A minibinder for the protein component of ribonuclease P

A phenylalanine near the N terminus of the target, the ribonuclease P protein component from Actinomycetes, presents an aromatic ring beside a sheet of small aliphatic side chains bordered by arginines. The starting design, a helical minibinder of 72 residues, lies across both ring and sheet. All structures and binding effects described here are computed, and await experimental testing.

Target sequence: MRRSADFQQTVRRGARGGRDTLVVHLTTSTDPGPPVVGLVVSRAVGNAVTRNRVKRRLRALVTARLGDVPDGSLLVVRAQPAAARSSSGELGRDLDRALTTARRRLTGRDEHRAPA

Starting binder: HKSAFEIFLEVARELGVSIDEFLREMARRLGRPMTLEQLEEGFRNPEPRVLSVMFDLFNKFDIGDEFLDRLQ

In silico complex, binder last:
Amino acid sequence: MRRSADFQQTVRRGARGGRDTLVVHLTTSTDPGPPVVGLVVSRAVGNAVTRNRVKRRLRALVTARLGDVPDGSLLVVRAQPAAARSSSGELGRDLDRALTTARRRLTGRDEHRAPA
Amino acid sequence: HKSAFEIFLEVARELGVSIDEFLREMARRLGRPMTLEQLEEGFRNPEPRVLSVMFDLFNKFDIGDEFLDRLQ
């Protein structure tokens, strides 16, 4: 029985952290397990070559930071158009700040009271 | 309210993305048949490998941005 773990509810409950080059959505579910990572790099970022480069950079950056992502999490990282012209260092700093924001918001939501 | 699966179907239709081709690509990457019902289950009970393949295909078919915009 999966009531609060479906994809839509997981994303809607998630905490958002946005920066110039990327946005993250961080959600915990009731199901235990390692974090699941989704990367989204839209057409607005550039052509296929550019999008593949951005995706590769973001995957490496996220993988290096998975220790900061709680177990049972879904992490979605969405590249903004600025990511196409940003260095890996800039992307990494934006990811760190976005993750910090999202984690703080998620912690506040974990104190959520159940509706009567 | 619409499920993530229903939103995916709407976005795919609006962007002209073939659901059959999406399913064939999933099946090829997962090494097993993939029905529409199994894709729906993937949205209901996300499994890491299935989700990874789904996001790769969201990028291949350029539907990820529109899909995520509608989920929120």
């Amino acid at each position: 029985m999966r009531r609060s773990a479906d994809f839509q509810q997981t994303v809607r409950r998630g905490a958002r952290g946005g920066r110039d080059t990327l946005v993250v959505h961080l959600t915990t579910s009731t199901d235990p397990g390692p974090p699941v990572v989704g990367l989204v790099v839209s057409r607005a970022v550039g052509n296929a070559v550019t999008r593949n480069r951005v995706k590769r950079r973001l995957r490496a950056l996220v993988t290096a930071r998975l220790g900061d992502v709680p177990d049972g999490s879904l992490l979605v990282v969405r590249a903004q158009p600025a990511a196409a012209r940003s260095s890996s260092g800039e992307l990494g700093r934006d990811l760190d700040r976005a993750l910090t924001t999202a984690r703080r918001r998620l912690t506040g939501r974990d104190e959520h009271r159940a509706p009567a | 309210h619409k499920s993530a699966f229903e939103i995916f179907l709407e976005v795919a239709r609006e962007l002209g993305v073939s659901i059959d081709e999406f399913l064939r690509e999933m099946a090829r990457r997962l090494g097993r048949p993939m029905t529409l019902e199994q894709l729906e289950e993937g949205f209901r009970n996300p499994e890491p490998r299935v989700l990874s393949v789904m996001f790769d295909l969201f990028n291949k078919f350029d539907i990820g941005d529109e899909f995520l915009d509608r989920l929120q």

Binder helix 4 lays L51 and F55 against target F7 and the sheet, while its N59 hydrogen-bonds to the target backbone. Helix 5 adds hydrophobic contacts through L68 and L71, and pairs D65 and D69 with target R78. Each trial makes replacements in the best binder so far, called the template, and is compared with it.

Trial 1. In the model, F43Y and L57V render the binder stickier toward the target, and both enter the template. In helix 3, tyrosine keeps the packing and backbone hydrogen bond that phenylalanine makes with target F7, while position 57 has no lasting target contact before or after. Binder P46 gains contact with target F7, and binder D62 with target S42. A closer fit may explain the gain, but neither replacement can be credited alone.

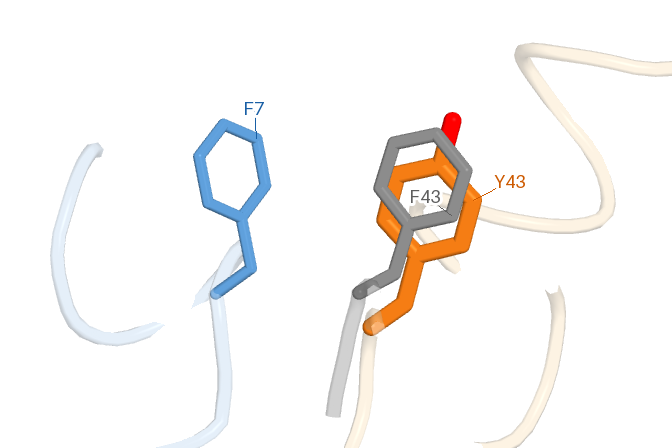
F43Y beside target F7, with the old side chain gray, the new one orange and target residues blue. Only one of the repeated predictions is pictured each time, with dashes for its possible hydrogen bonds; the description keeps to bonds found in a majority of the models.

Trial 2. With D56T, G64A and F67V, the predicted association deteriorates sharply, and no reliable pose emerges. In the template, D56 forms a salt bridge with target R59, G64 grazes target V40, and F67 rests on target F7. Removing both a complementary charge and an aromatic ring plausibly contributes.

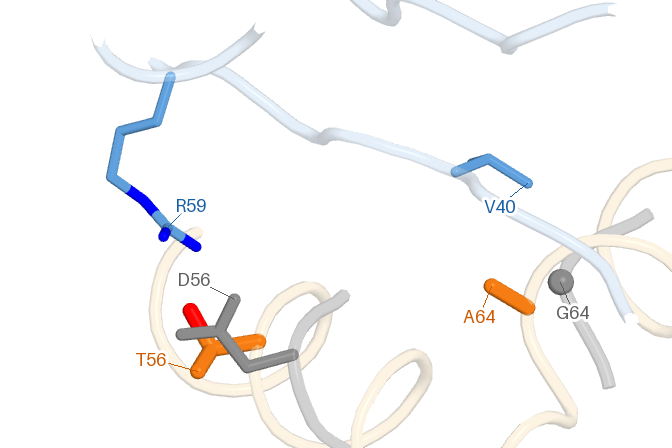
D56T and G64A with target V40 and R59.

Trial 3. The computed effect of F55W and D62Y is much lower affinity, with the binder's placement uncertain. Binder F55 ordinarily fits among target F7, G38, V40 and V76, where tryptophan may be too bulky. Tyrosine at loop position 62 also lacks the charge that pairs aspartate with target R43.

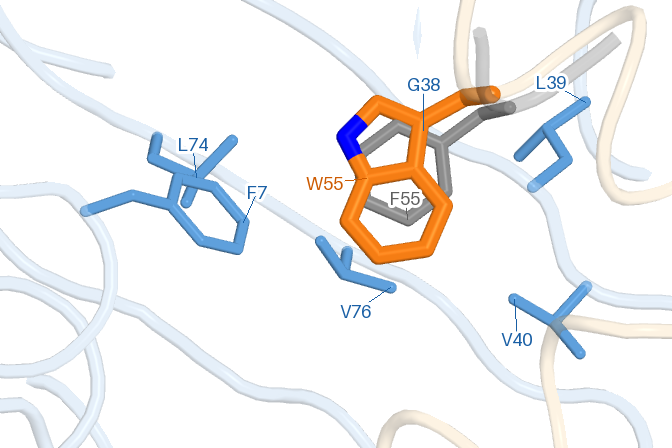
F55W among target F7, G38, V40 and V76.

Trial 4. N59D and L71E leave the design a far weaker predicted binder, without a dependable pose. The template's N59 hydrogen-bonds to the backbone of target L39 and V41, and its L71 lies against target F7, Q8 and V11. Aspartate lacks the amide's hydrogen-bond donor, and glutamate brings charge to a largely nonpolar contact; either could be costly.

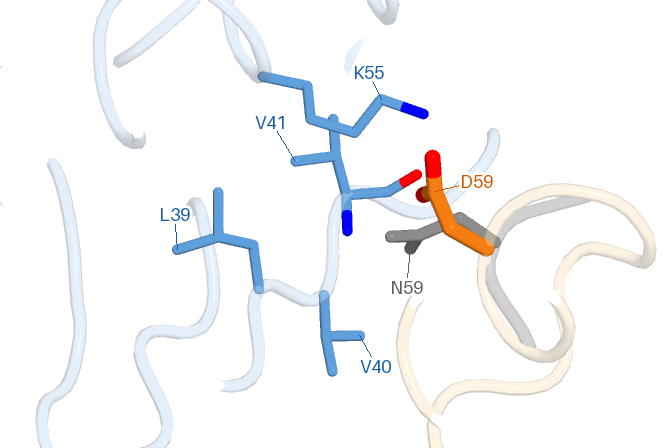
N59D, overlaid on the template's pose, near target L39, V41 and K55.

Trial 5. As modelled, Y43Q and G64A render the binder much less sticky. Glutamine only brushes target D6 and F7, giving up the tyrosine's packing and backbone hydrogen bond, and binder P46 also leaves target F7. New contacts from binder A64 to target V40 and binder A4 to target Q8 apparently do not compensate.

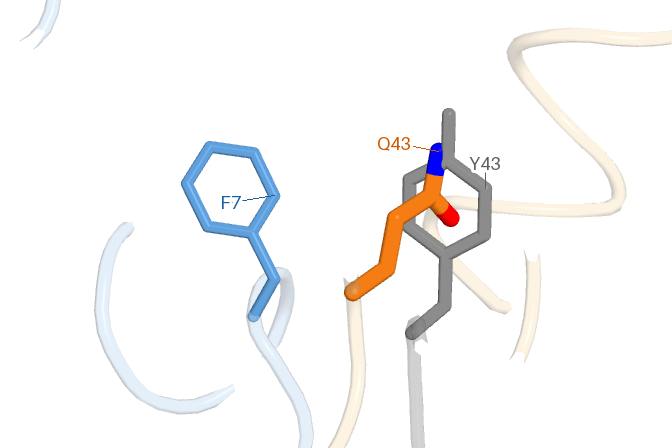
Y43Q beside target F7.

Trial 6. With D69Y and L71W, the computed association deteriorates severely, and the binder cannot be placed reliably. Both replacements lie in helix 5. Tyrosine cannot reproduce the aspartate's salt bridge to target R78, and tryptophan may crowd the space that leucine fills beside target F7, Q8 and V11.

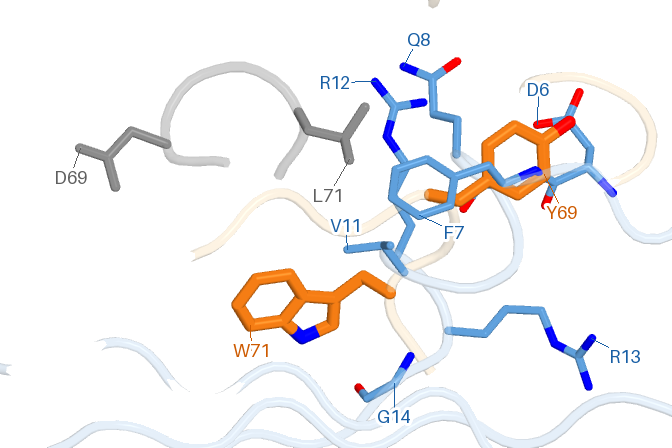
L71W and D69Y, overlaid on the template's pose, with target F7, Q8, V11 and R12.

Trial 7. L15K and P46M together raise predicted affinity and are carried forward. Position 15, in helix 1, makes no steady target contact in either form. At loop position 46, proline touches target D6 and F7, whereas the longer, flexible methionine reaches target F7, T10 and L74. This reach toward the sheet may help, as may a new hydrogen bond from binder S52 to the backbone of target V37.

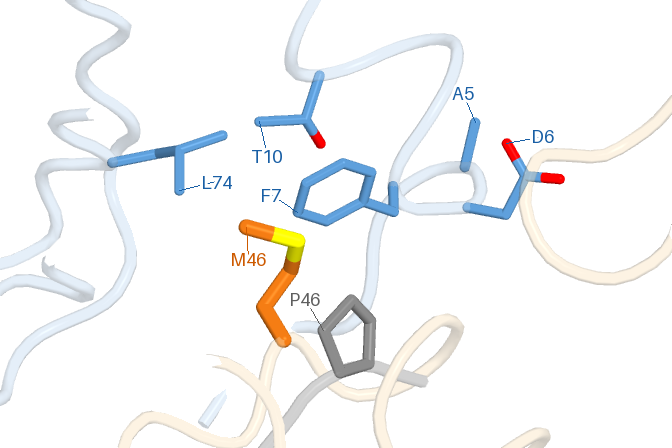
P46M with target D6, F7, T10 and L74.

Trial 8. R44A and G64P leave a much weaker binder in the prediction, with no trustworthy pose. The template's R44 only skirts target R3 to D6, and its G64 scarcely meets target V40, so direct contacts explain little. Proline, which restricts the backbone and lacks an amide hydrogen, may distort helix 5.

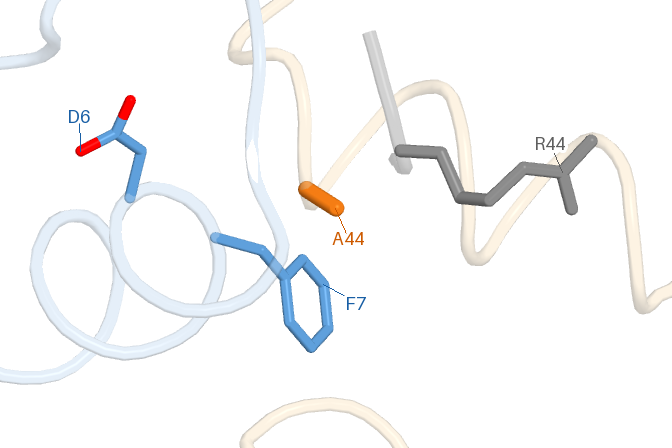
R44A near target D6 and F7.

Trial 9. A4K, G64L and D65P are predicted to render the binder far less sticky, and its position is unresolved. In the template, A4 sits against target F7 and Q8, while D65 bonds to target S42 and R78. Proline cannot supply those polar side-chain interactions, and the larger residues at 4 and 64 may be hard to accommodate.

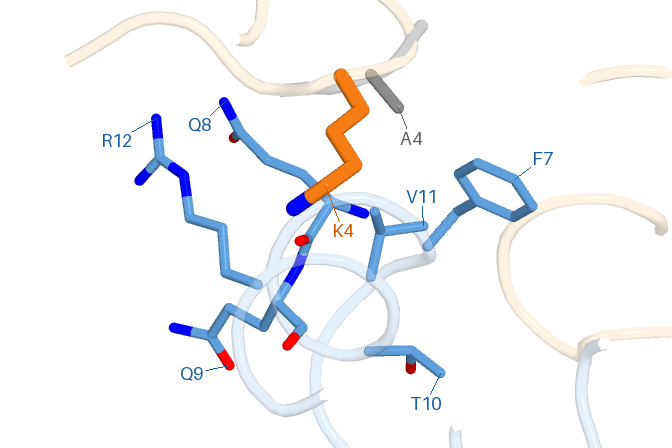
A4K, overlaid on the template's pose, near target F7 to R12.

Trial 10. With Y43S and L71S, the modelled association deteriorates. Binder S43 hardly reaches target F7. Binder S71 retains contact with target V11 and a backbone hydrogen bond to target R12, but releases target F7 and Q8. The serines probably cover this region too sparsely, although binder M54 now meets the target's ring.

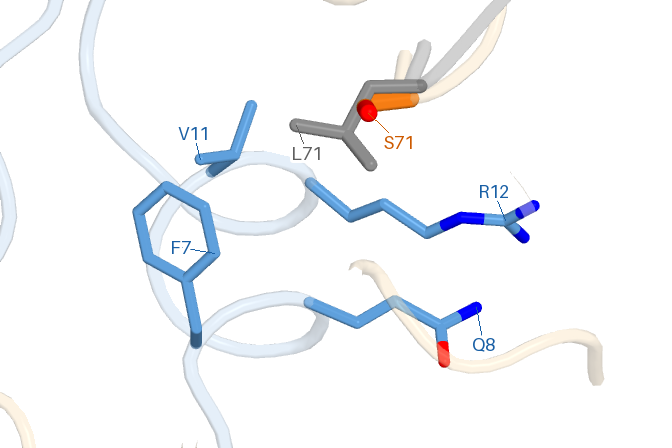
L71S with target F7, Q8, V11 and R12.

Trial 11. The expected effect of M46A and N59D is a large fall in affinity. Alanine touches target A5 in place of the F7, T10 and L74 reached by methionine. Aspartate gains a salt bridge to target K55 and keeps the backbone bond to target V41, but loses that to target L39. Both trials containing N59D fare badly, suggesting that the amide matters, though neither isolates it.

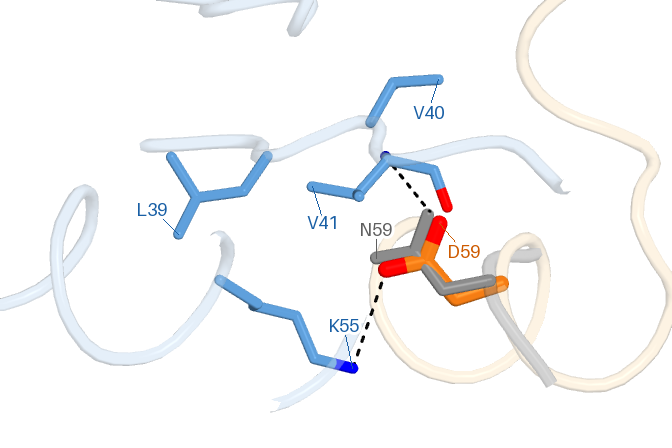
N59D with target L39, V40, V41 and K55.

Trial 12. Y43F, S52D and D65W leave the design a weaker binder by computation. Phenylalanine preserves the interactions with target F7, so the cost more likely lies elsewhere. Binder D52 loses the serine's hydrogen bond to target V37, and binder W65 lies over target V40, S42 and R78 without the former hydrogen bond or salt bridge.

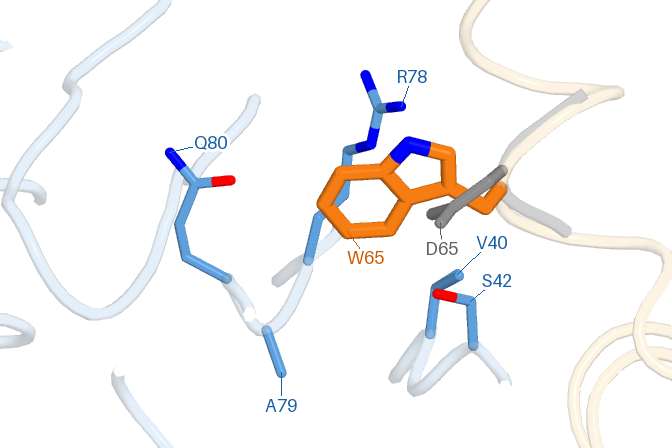
D65W with target V40, S42 and R78.

Trial 13. In the model, F55A and L68I render the binder much less sticky. The original side chains jointly cover target V40 and V76. The variant adopts a different pose, with A55 on target L66 and I68 on target A60 and L61. Loss of the large ring may remove the anchor that holds helix 4 on the sheet.

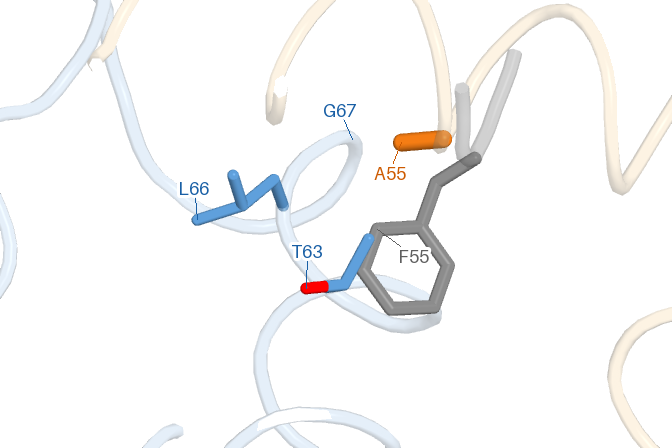
F55A near target T63, L66 and G67, with the template overlaid on the variant's pose.

Trial 14. With Y43I, R44M and S52A, the predicted association deteriorates greatly. Isoleucine still touches target F7 but loses the backbone hydrogen bond, and alanine has no hydroxyl to offer target V37. The salt bridge from binder D56 to target R59 also disappears. Methionine's new packing against target R3 and S4 seems insufficient to offset these polar losses.

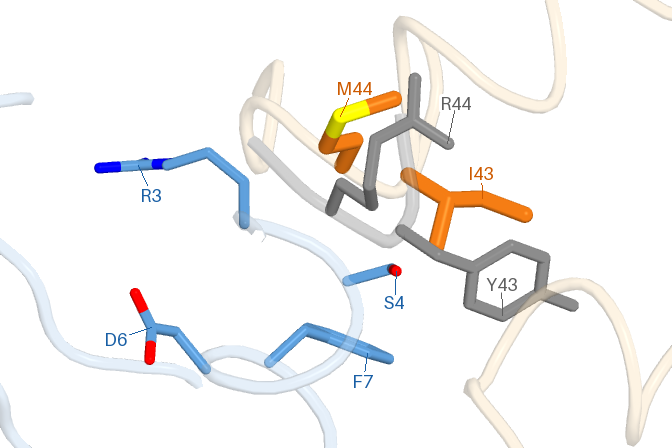
R44M and Y43I with target R3, S4, D6 and F7.

Trial 15. A4K, Y43L and M46S keep computed affinity about unchanged, and the template stays. The pose shifts and all three positions release target F7, with serine instead hydrogen-bonding to target R12. Binder F55 gains target L74, and binder L68 gains target H25 and R78. Fuller coverage of the sheet may therefore substitute for contact with the target's phenylalanine.

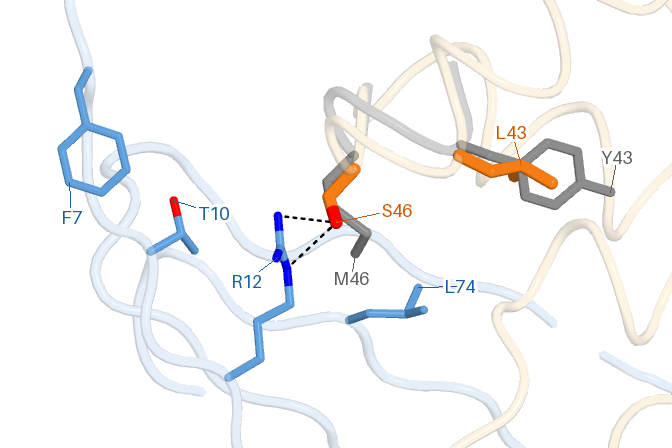
M46S and Y43L with target F7, T10, R12 and L74.

Trial 16. M46S, P48I and L68I leave a far weaker predicted binder. Here serine merely grazes target A5 to F7, with no bond to target R12. Binder I48 keeps the proline's contacts with target P34 and V36, while binder I68 retains target V76 but trades V40 for R78. The methionine's packing seems to go unreplaced, and β-branched isoleucine may suit these helices poorly.

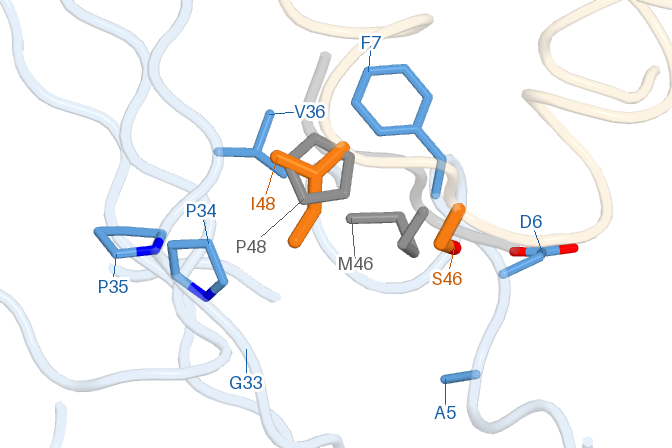
M46S and P48I near target F7, P34 and V36.

Trial 17. By calculation, L51E, S52D and G64N render the binder far less sticky, and yield no convincing pose. The template's L51 rests on target F7 and V36, a nonpolar setting in which a carboxylate would be costly to bury. Removing the serine that bonds to target V37, or enlarging the glycine near target V40, may add to the penalty.

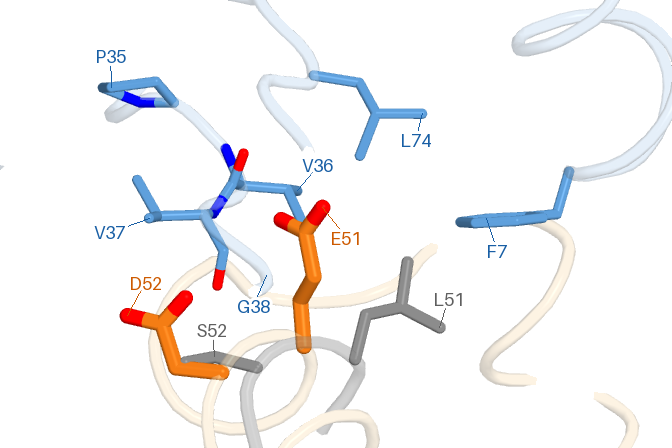
L51E and S52D, overlaid on the template's pose, with target F7, V36 and V37.

Trial 18. With K2H, S52N and D65N, the modelled association improves, and the variant becomes the template. Binder positions 2 and 52 lose their hydrogen bonds to target Q8 and V37, respectively. Binder N65 keeps the bond to target S42 and lies against target R78 without a salt bridge. The pose shifts away from target F7, bringing binder F55 onto target L74, binder L68 onto target H25, and binder D56 into a salt bridge with target K55. This reseating may outweigh the lost bonds, though its cause is not isolated.

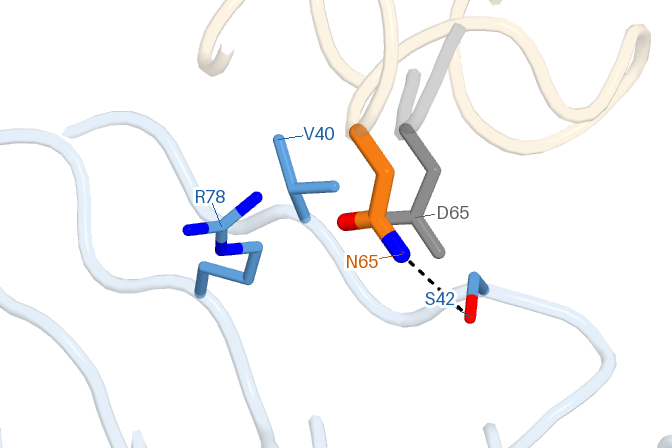
D65N with target V40, S42 and R78.

The best design overall is that of trial 18. It carries K2H, L15K, F43Y, P46M, S52N, L57V and D65N, and is predicted to bind far better than the starting design.

Final binder: HHSAFEIFLEVAREKGVSIDEFLREMARRLGRPMTLEQLEEGYRNMEPRVLNVMFDVFNKFDIGNEFLDRLQ

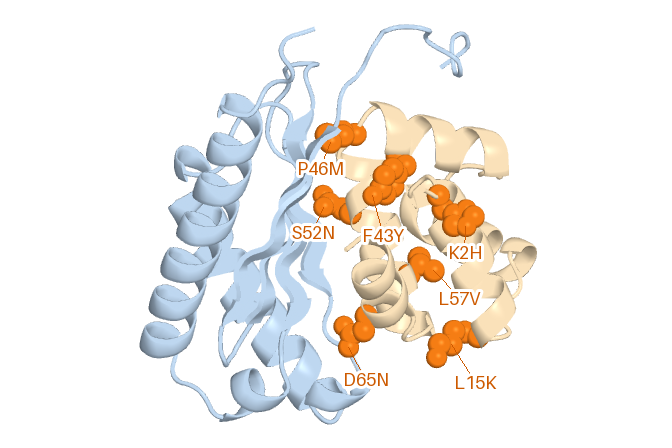
The final complex, with the target pale blue, the binder pale orange and side chains that differ from the start as orange spheres.

The predictions favor a binder that covers the target's sheet with well-fitted hydrophobic side chains: phenylalanine at 55 over target G38, V40, L74 and V76, leucines at 51 and 68, and methionine at 46 reaching target L74. Target F7, despite its prominence at the start, appears dispensable when the sheet is well covered; in the final pose, binder Y43 and R44 instead make backbone hydrogen bonds to target R12.

Around this core, the favored polar residues are asparagine at 59 for the backbone of target L39 and V41, a small hydrogen-bonding residue at 65 for target S42, and aspartates at 56, 62 and 69 beside target K55, R43 and R78. The predictions discourage resizing binder F55, placing charge at 51 or 71, removing those aspartates and replacing glycine 64. Because every trial combines replacements, these preferences for individual positions remain inferences.